The target is an N-acetyltransferase domain-containing protein, shown here as a chain that may be one domain of something larger. Enzymes of this family move an acetyl group from acetyl-CoA onto a substrate.

Target sequence: MRLIETWLADQERAFDLFAKFPAEETGFENPAAGMNRERFAAYVRGLRDESLGVGLPDGWVPATKYILVNDEGDYVGIFNLRHRLTDFLRNGPGHIGYGVAREYRGHGYATAGLKLTLAKARELGIKEAYLSVHKTNPASLAVQQHCGARIDHEDKTEYYTRIATCTESDGLYARGD

The starting design was a 63-residue minibinder made of three helices.

Starting binder sequence: SEEEEVEREFEEAKRKARRFSNNEHLMKLVGLVKNASGPERRRLLDELIEKYEEVKEIFDELV

The binder's first two helices and the loop joining them made most of the contact. In that loop, the binder's Asn22 hydrogen-bonded to the target's Glu50, Asn80 and Arg82, and Asn23 beside it reached the backbone of the target's Asp58. The second helix ran on past the target's Gly59 and Phe88 to Lys34, which formed a salt bridge with the target's Asp155. The third helix set Phe59 against the target's Pro31, Met35 and Tyr43, and paired Asp60 with the target's Arg39. All structures and binding effects described here were computed by a model, not measured at the bench. Each variant was compared with the best design so far, called the baseline.

## N22Y with V63Y

This variant changed two binder positions. Asn22, in the first loop, hydrogen-bonded through its side chain to the target's Glu50, Asn80 and Arg82, and its backbone paired with that of the target's Val61. Val63, at the binder's C-terminus, rested against the target's Met35 and Tyr43. Against the baseline, N22Y with V63Y likely loses on binding, and by a wide margin. The model could no longer place the binder with confidence, so there were no new contacts to read. Tyrosine is much bulkier than either residue it replaced, which may be the trouble, but the pair does not show which change mattered more. The starting design remained the baseline.

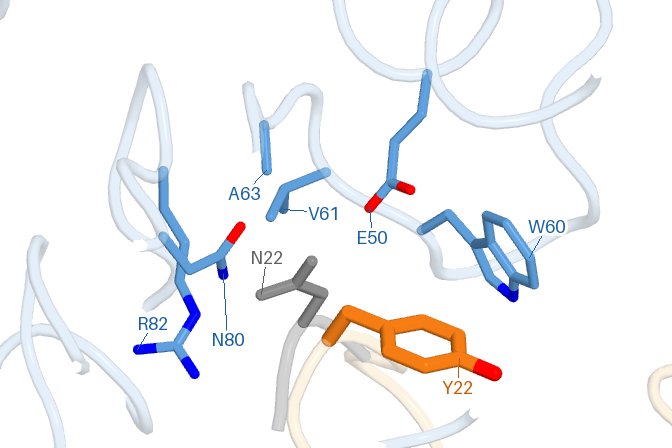
Close-up of N22Y, with the old side chain in gray, the new one in orange and the target's residues, including Glu50, Asn80 and Arg82, in blue. Dashes in these pictures mark polar contacts in a single prediction; the description keeps to bonds found in a majority of the models.

## D60E with V63E

Both changes lay at the C-terminal end of the binder. Asp60, on the third helix, formed a salt bridge with the target's Arg39, while Val63 sat against the target's Met35 and Tyr43. D60E with V63E was predicted to weaken binding severely. Again the model settled on no reliable placement. D60E kept the negative charge, so the likelier culprit is the charge that V63E put beside the largely nonpolar Met35, though the two changes were not separated. Neither was kept.

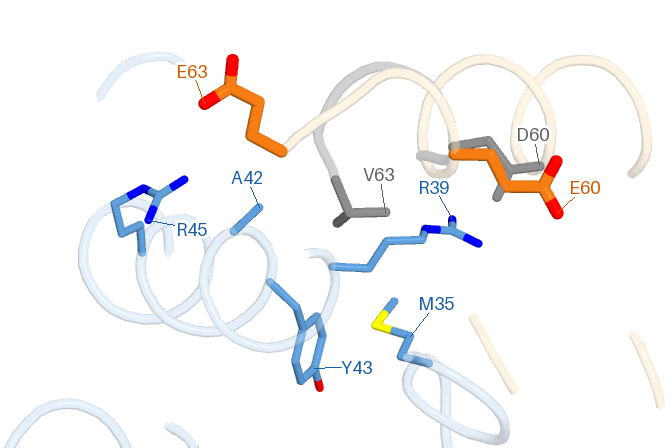
Close-up of D60E and V63E, with the variant laid onto the baseline's pose, near the target's Met35, Arg39 and Tyr43.

## E11Q

Glu11, on the first helix, was at the margin of the interface, making only slight contact with the target's Thr157. According to the prediction, E11Q made the binder no better or worse at holding the target. Gln11 kept the same faint contact. The swap removed a charge but hardly altered size, and at a position touching so little, that probably had little to act on. The baseline stayed as it was.

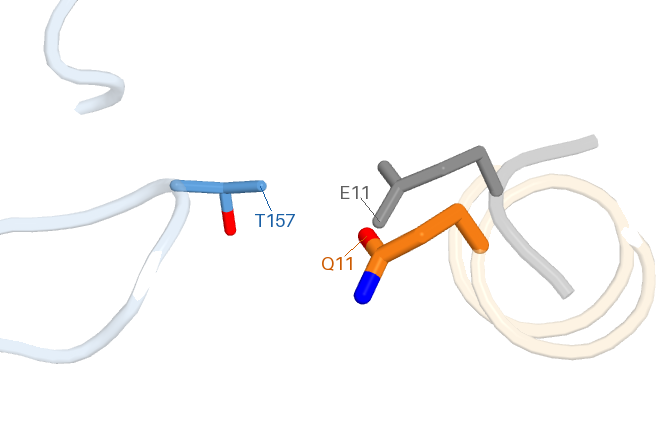
Close-up of E11Q beside the target's Thr157.

## S21A with K34Y

Consider S21A with K34Y. Ser21, in the first loop, hydrogen-bonded to the target's Arg82 and lay against Pro93. Lys34, on the second helix, formed a salt bridge with the target's Asp155 and a hydrogen bond to Tyr160. Relative to the baseline, this binder's predicted affinity for the target was lowered. Ala21 kept the Pro93 contact but lost the hydrogen bond, and Tyr34 lay against the target's Asn91 and Asp155 without the salt bridge. Elsewhere, the binder's Lys14 and Glu24 gained salt bridges to the target's Asp155 and Arg84, while Arg19 lost its packing on Pro31 and Asp60 its salt bridge to Arg39. The lost polar partners probably outweighed the gains, but the blame cannot be divided between the two changes. The baseline was unchanged.

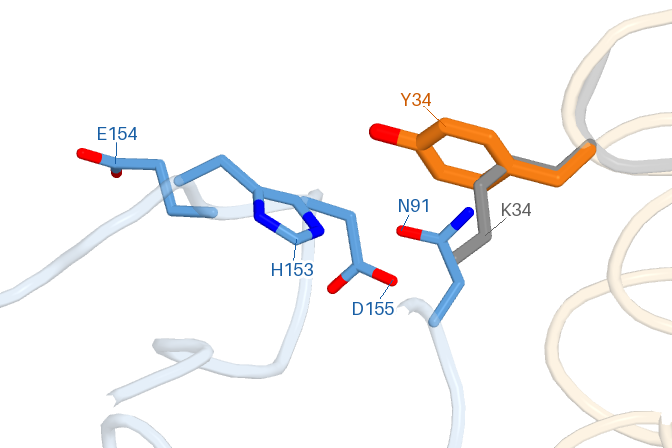
Close-up of K34Y, with the old binder laid onto the new pose, near the target's Asn91 and Asp155.

## N22K

This variant changed Asn22 alone, the loop residue bonded to the target's Glu50, Asn80 and Arg82. With N22K, binding to the target dropped sharply, per the model. No trustworthy pose came back, so the fate of those hydrogen bonds is unknown. Lysine is longer than asparagine and would bring a positive charge close to the target's Arg82, a plausible source of the loss. With no second change to share the blame, this result points directly at position 22. Asn22 stayed.

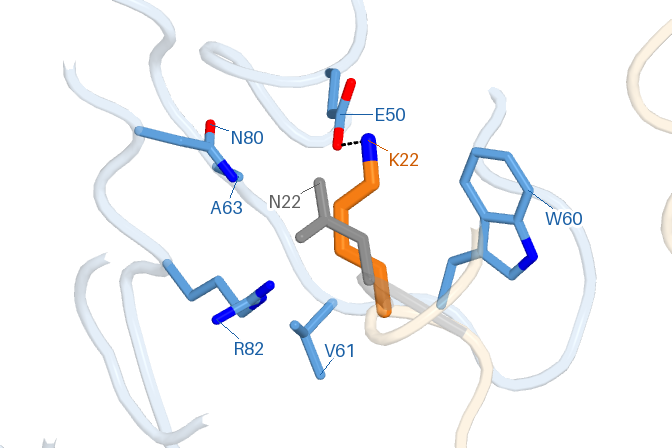
Close-up of N22K among the target's Glu50, Val61, Asn80 and Arg82.

## V55I with V63E

Val55, on the third helix, packed against the target's Trp60, and Val63 against the target's Met35 and Tyr43. The binder with V55I and V63E should bind the target far less avidly than the baseline. The model lost confidence in where the binder sat. V55I is a mild change, from one branched nonpolar side chain to a slightly larger one, so the charge introduced by V63E is the stronger suspect, though still only a suspect. Both valines were retained.

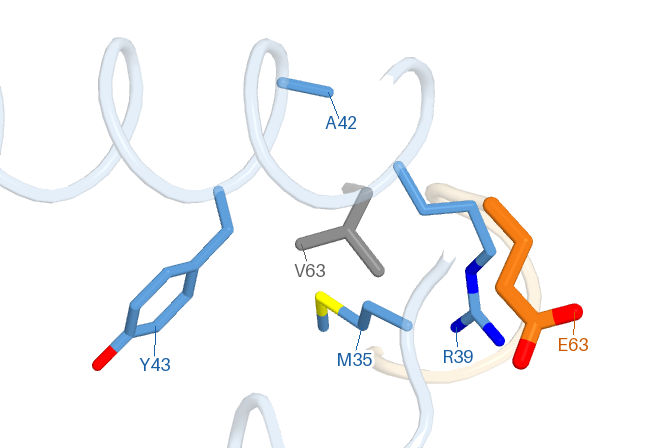
Close-up of V63E, with the variant laid onto the baseline's pose, near the target's Met35, Arg39 and Tyr43.

## K16R with N22Y

Lys16, on the first helix, only grazed the target's Glu24. Asn22 held its usual hydrogen bonds to the target's Glu50, Asn80 and Arg82. Against the baseline, K16R with N22Y likely loses on binding, and heavily. No dependable pose emerged. K16R preserved the positive charge at a lightly used position, so the bulk of Tyr22 is the more probable cause, although this variant does not prove it. The baseline carried on unaltered.

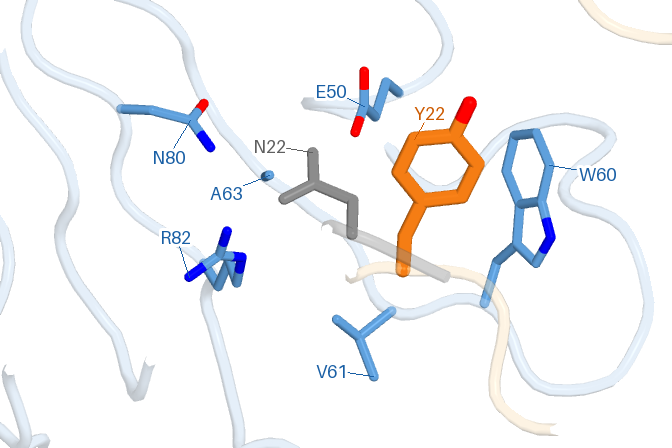
Close-up of N22Y near the target's Glu50, Asn80 and Arg82.

## K28R with D60S

Lys28, on the second helix, lay against the target's Phe88, and Asp60, on the third, was paired with the target's Arg39. The prediction was that K28R with D60S weakens binding greatly. The binder's position on the target became uncertain, leaving no contacts to compare. K28R conserved charge, whereas serine cannot form a salt bridge with Arg39, so the change at position 60 may have cost more. The two were never tested apart, and neither was adopted.

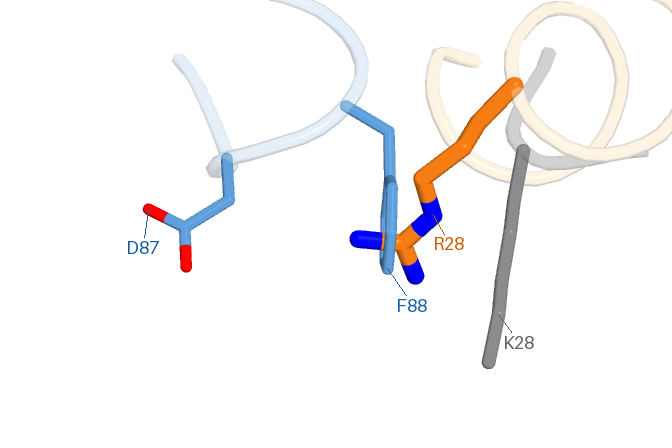
Close-up of K28R, with the variant laid onto the baseline's pose, near the target's Asp87 and Phe88.

## N22Q with H25L

Here Asn22 was changed along with His25, at the start of the second helix, which hydrogen-bonded to the target's Asp58 and packed on Asp58 and Gly59. According to the prediction, N22Q with H25L made the binder much worse at holding the target. The model gave no firm placement. Glutamine has the same amide group as asparagine on a longer side chain, and leucine cannot hydrogen-bond to Asp58 through its side chain; either difference could matter, and the data do not choose between them. The baseline kept Asn22 and His25.

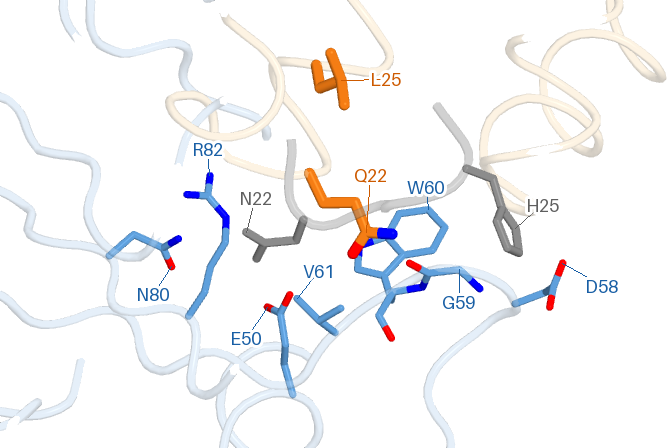
Close-up of N22Q and H25L, with the variant laid onto the baseline's pose, near the target's Glu50, Asp58, Gly59 and Arg82.

## R19L

Consider R19L, a single change at the end of the first helix. Arg19's side chain hydrogen-bonded to the backbone of the target's Pro31 and packed against that same proline. Relative to the baseline, this binder's predicted affinity for the target was raised. Leu19 turned to the target's Ala23 instead, and the binder's Lys14 lost its hydrogen bond to Thr157. A nonpolar side chain suits a neighbor like Ala23, which may account for the gain, though the contacts alone do not show why it outweighed two lost hydrogen bonds. R19L was carried forward into a new baseline.

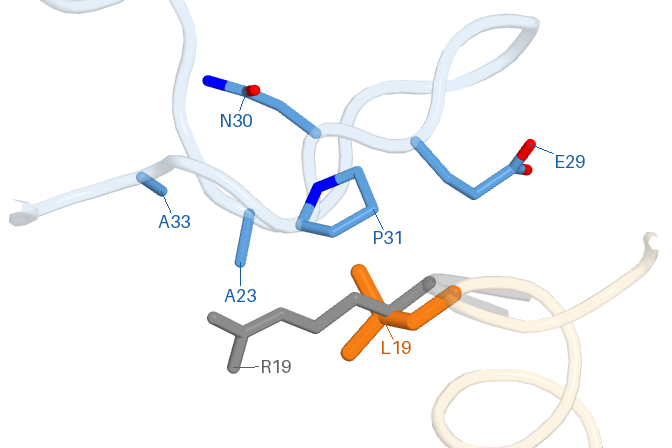
Close-up of R19L near the target's Ala23, Glu29 and Pro31.

## S21T

In the new baseline, Ser21 still hydrogen-bonded to the target's Arg82 and lay against Pro93. With S21T, binding to the target dropped, per the model. Thr21 itself kept both contacts. The losses were next door, where the binder's Phe20 and Asn22 no longer packed against the target's Trp60. Threonine's extra methyl group may have nudged the loop, but that is a guess from size alone. Ser21 was kept, and R19L remained the only change in the baseline.

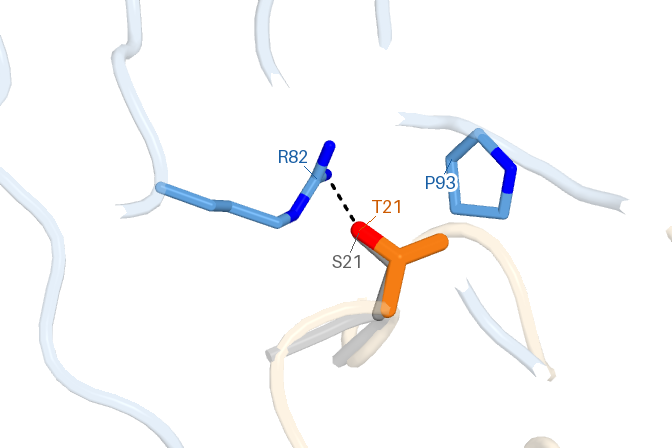
Close-up of S21T beside the target's Arg82 and Pro93.

## E24T with G31F

Both changes were on the second helix. Glu24, at its start, paired backbone to backbone with the target's Gly59 and packed on Gly59 and Thr86. Gly31, farther along, made only a marginal contact with the target's Phe88. The binder with E24T and G31F should bind the target more avidly than the baseline. Thr24 held the existing contacts and hydrogen-bonded to Thr86, Phe31 packed on the target's Phe88 and Asn91, and the binder's Lys14 regained its hydrogen bond to Thr157. An aromatic ring where glycine had no side chain probably helped, but the gain belongs to the pair. Both changes joined R19L in the baseline.

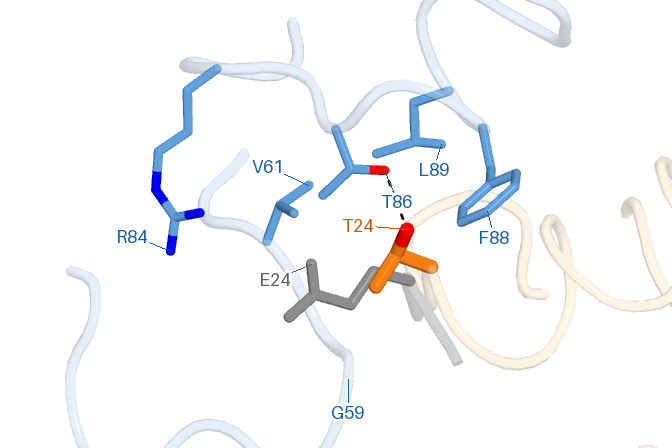
Close-up of E24T near the target's Gly59, Thr86 and Phe88.

## R18E with F59L

Arg18, on the first helix, packed against the target's Glu29, and Phe59, on the third, against the target's Pro31, Met35 and Tyr43. Against the baseline, R18E with F59L likely loses on binding by a large margin. The model could not seat the binder confidently. R18E would set a negative charge near the target's Glu29, and F59L would remove an aromatic ring; both are reasonable suspects, and nothing here separates them. The baseline kept Arg18 and Phe59.

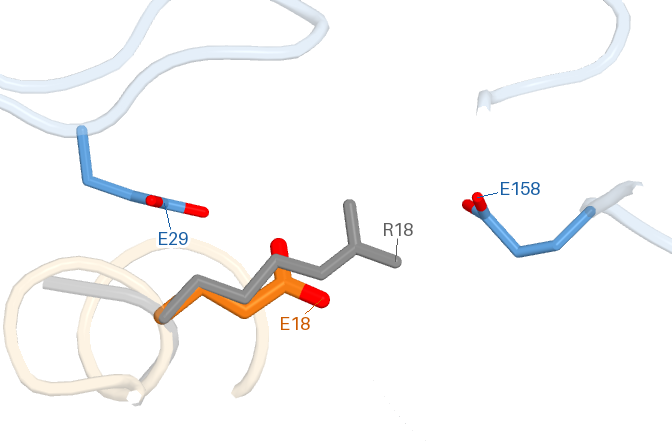
Close-up of R18E near the target's Glu29 and Glu158.

## L19G

This variant returned to position 19, where Leu19 now packed on the target's Ala23 and Glu29. L19G was predicted to weaken binding. Gly19 made only fleeting contact with the target's Glu29 and Pro31, and the contact with Ala23 was gone. Glycine has no side chain with which to fill the space, the simplest explanation for the loss. Leu19 stayed in the baseline.

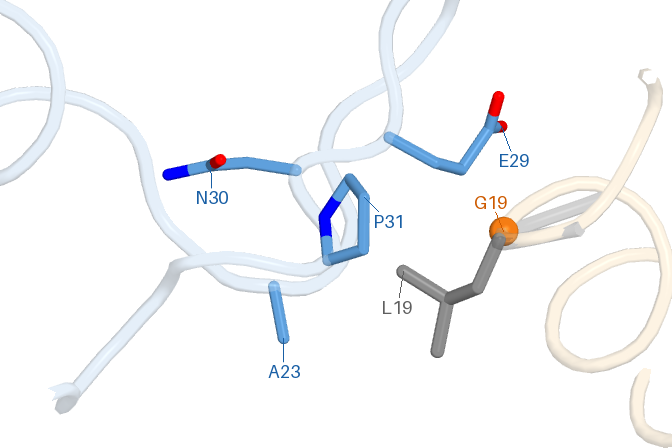
Close-up of L19G near the target's Ala23, Glu29 and Pro31.

## R18I with F31W

Arg18 packed on the target's Glu29, and Phe31 on the target's Phe88 and Asn91. According to the prediction, R18I with F31W made the binder worse at holding the target. Ile18 scarcely met Glu29, and Trp31 kept Phe88 but lost Asn91. Isoleucine has no charge to offer the acidic Glu29, which may be part of the reason, yet the larger ring at position 31 could have contributed too. Neither change was carried forward.

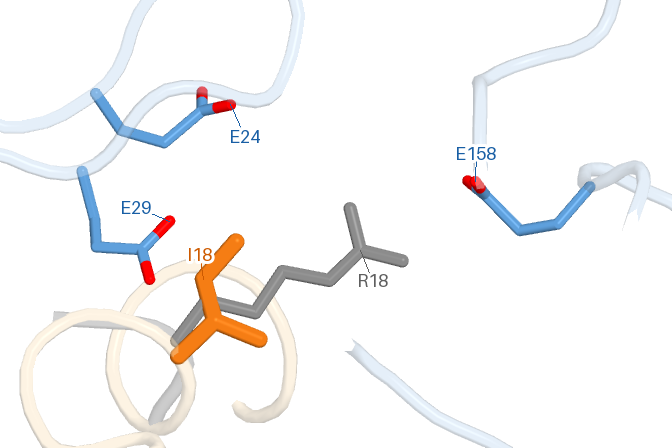
Close-up of R18I near the target's Glu24, Glu29 and Glu158.

## N23T with F59V

Consider N23T with F59V. Asn23, in the first loop, hydrogen-bonded through its side chain to the backbone of the target's Asp58 and packed on Gly59 and Trp60. Phe59 covered the target's Pro31, Met35 and Tyr43. Relative to the baseline, this binder's predicted affinity for the target was lowered drastically. No confident placement survived. Valine is much smaller than phenylalanine and has no ring, so it would probably cover less of that nonpolar patch, but N23T may have done harm as well. The baseline stood.

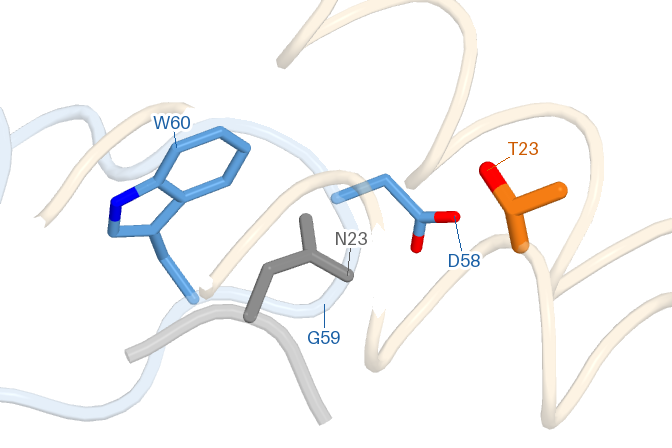
Close-up of N23T, with the variant laid onto the baseline's pose, near the target's Asp58, Gly59 and Trp60.

## The best design and what this target wants

The best design carried R19L, E24T and G31F, and was predicted to bind better than the starting binder.

Final binder sequence: SEEEEVEREFEEAKRKARLFSNNTHLMKLVFLVKNASGPERRRLLDELIEKYEEVKEIFDELV

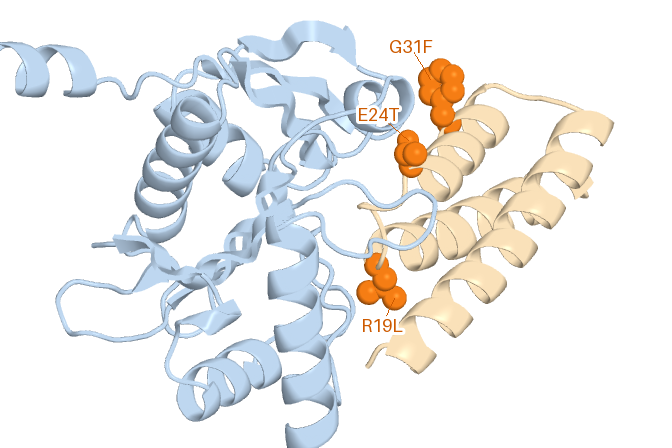
The whole final complex, with the target in pale blue, the binder in pale orange and the side chains that differ from the start as orange spheres.

The predictions favor a binder that keeps its first loop compact and polar. Asn22 is the clearest case: lysine alone was very costly there, and tyrosine and glutamine fared badly in combinations, so a longer side chain facing the target's Glu50 and Arg82 is best avoided. Ser21 also seems worth keeping, since even threonine lost ground. Asn23 and His25 make polar contacts around the target's Asp58, but their replacements were tested only alongside other changes.

On the first helix, position 19 favors a nonpolar side chain with some reach: leucine did better than arginine, and glycine did worse than leucine. Arg18, close to the target's Glu29, probably should stay positive, though neither replacement was tested alone.

On the second helix, an aromatic residue at position 31 appears to suit the target's Phe88 and Asn91. Phenylalanine arrived with Thr24 in an improved design, and tryptophan, paired with R18I, did not improve on it. Lys34 is well matched to the target's Asp155, and losing that charge is a likely cost.

On the third helix, the predictions favor keeping Phe59 over the target's Pro31, Met35 and Tyr43, Asp60 opposite Arg39, and a small nonpolar residue at 63. Every variant that altered one of these three fell far behind, but always with a second change, so those lessons are probable rather than settled. Edge positions such as Glu11 appear to matter little.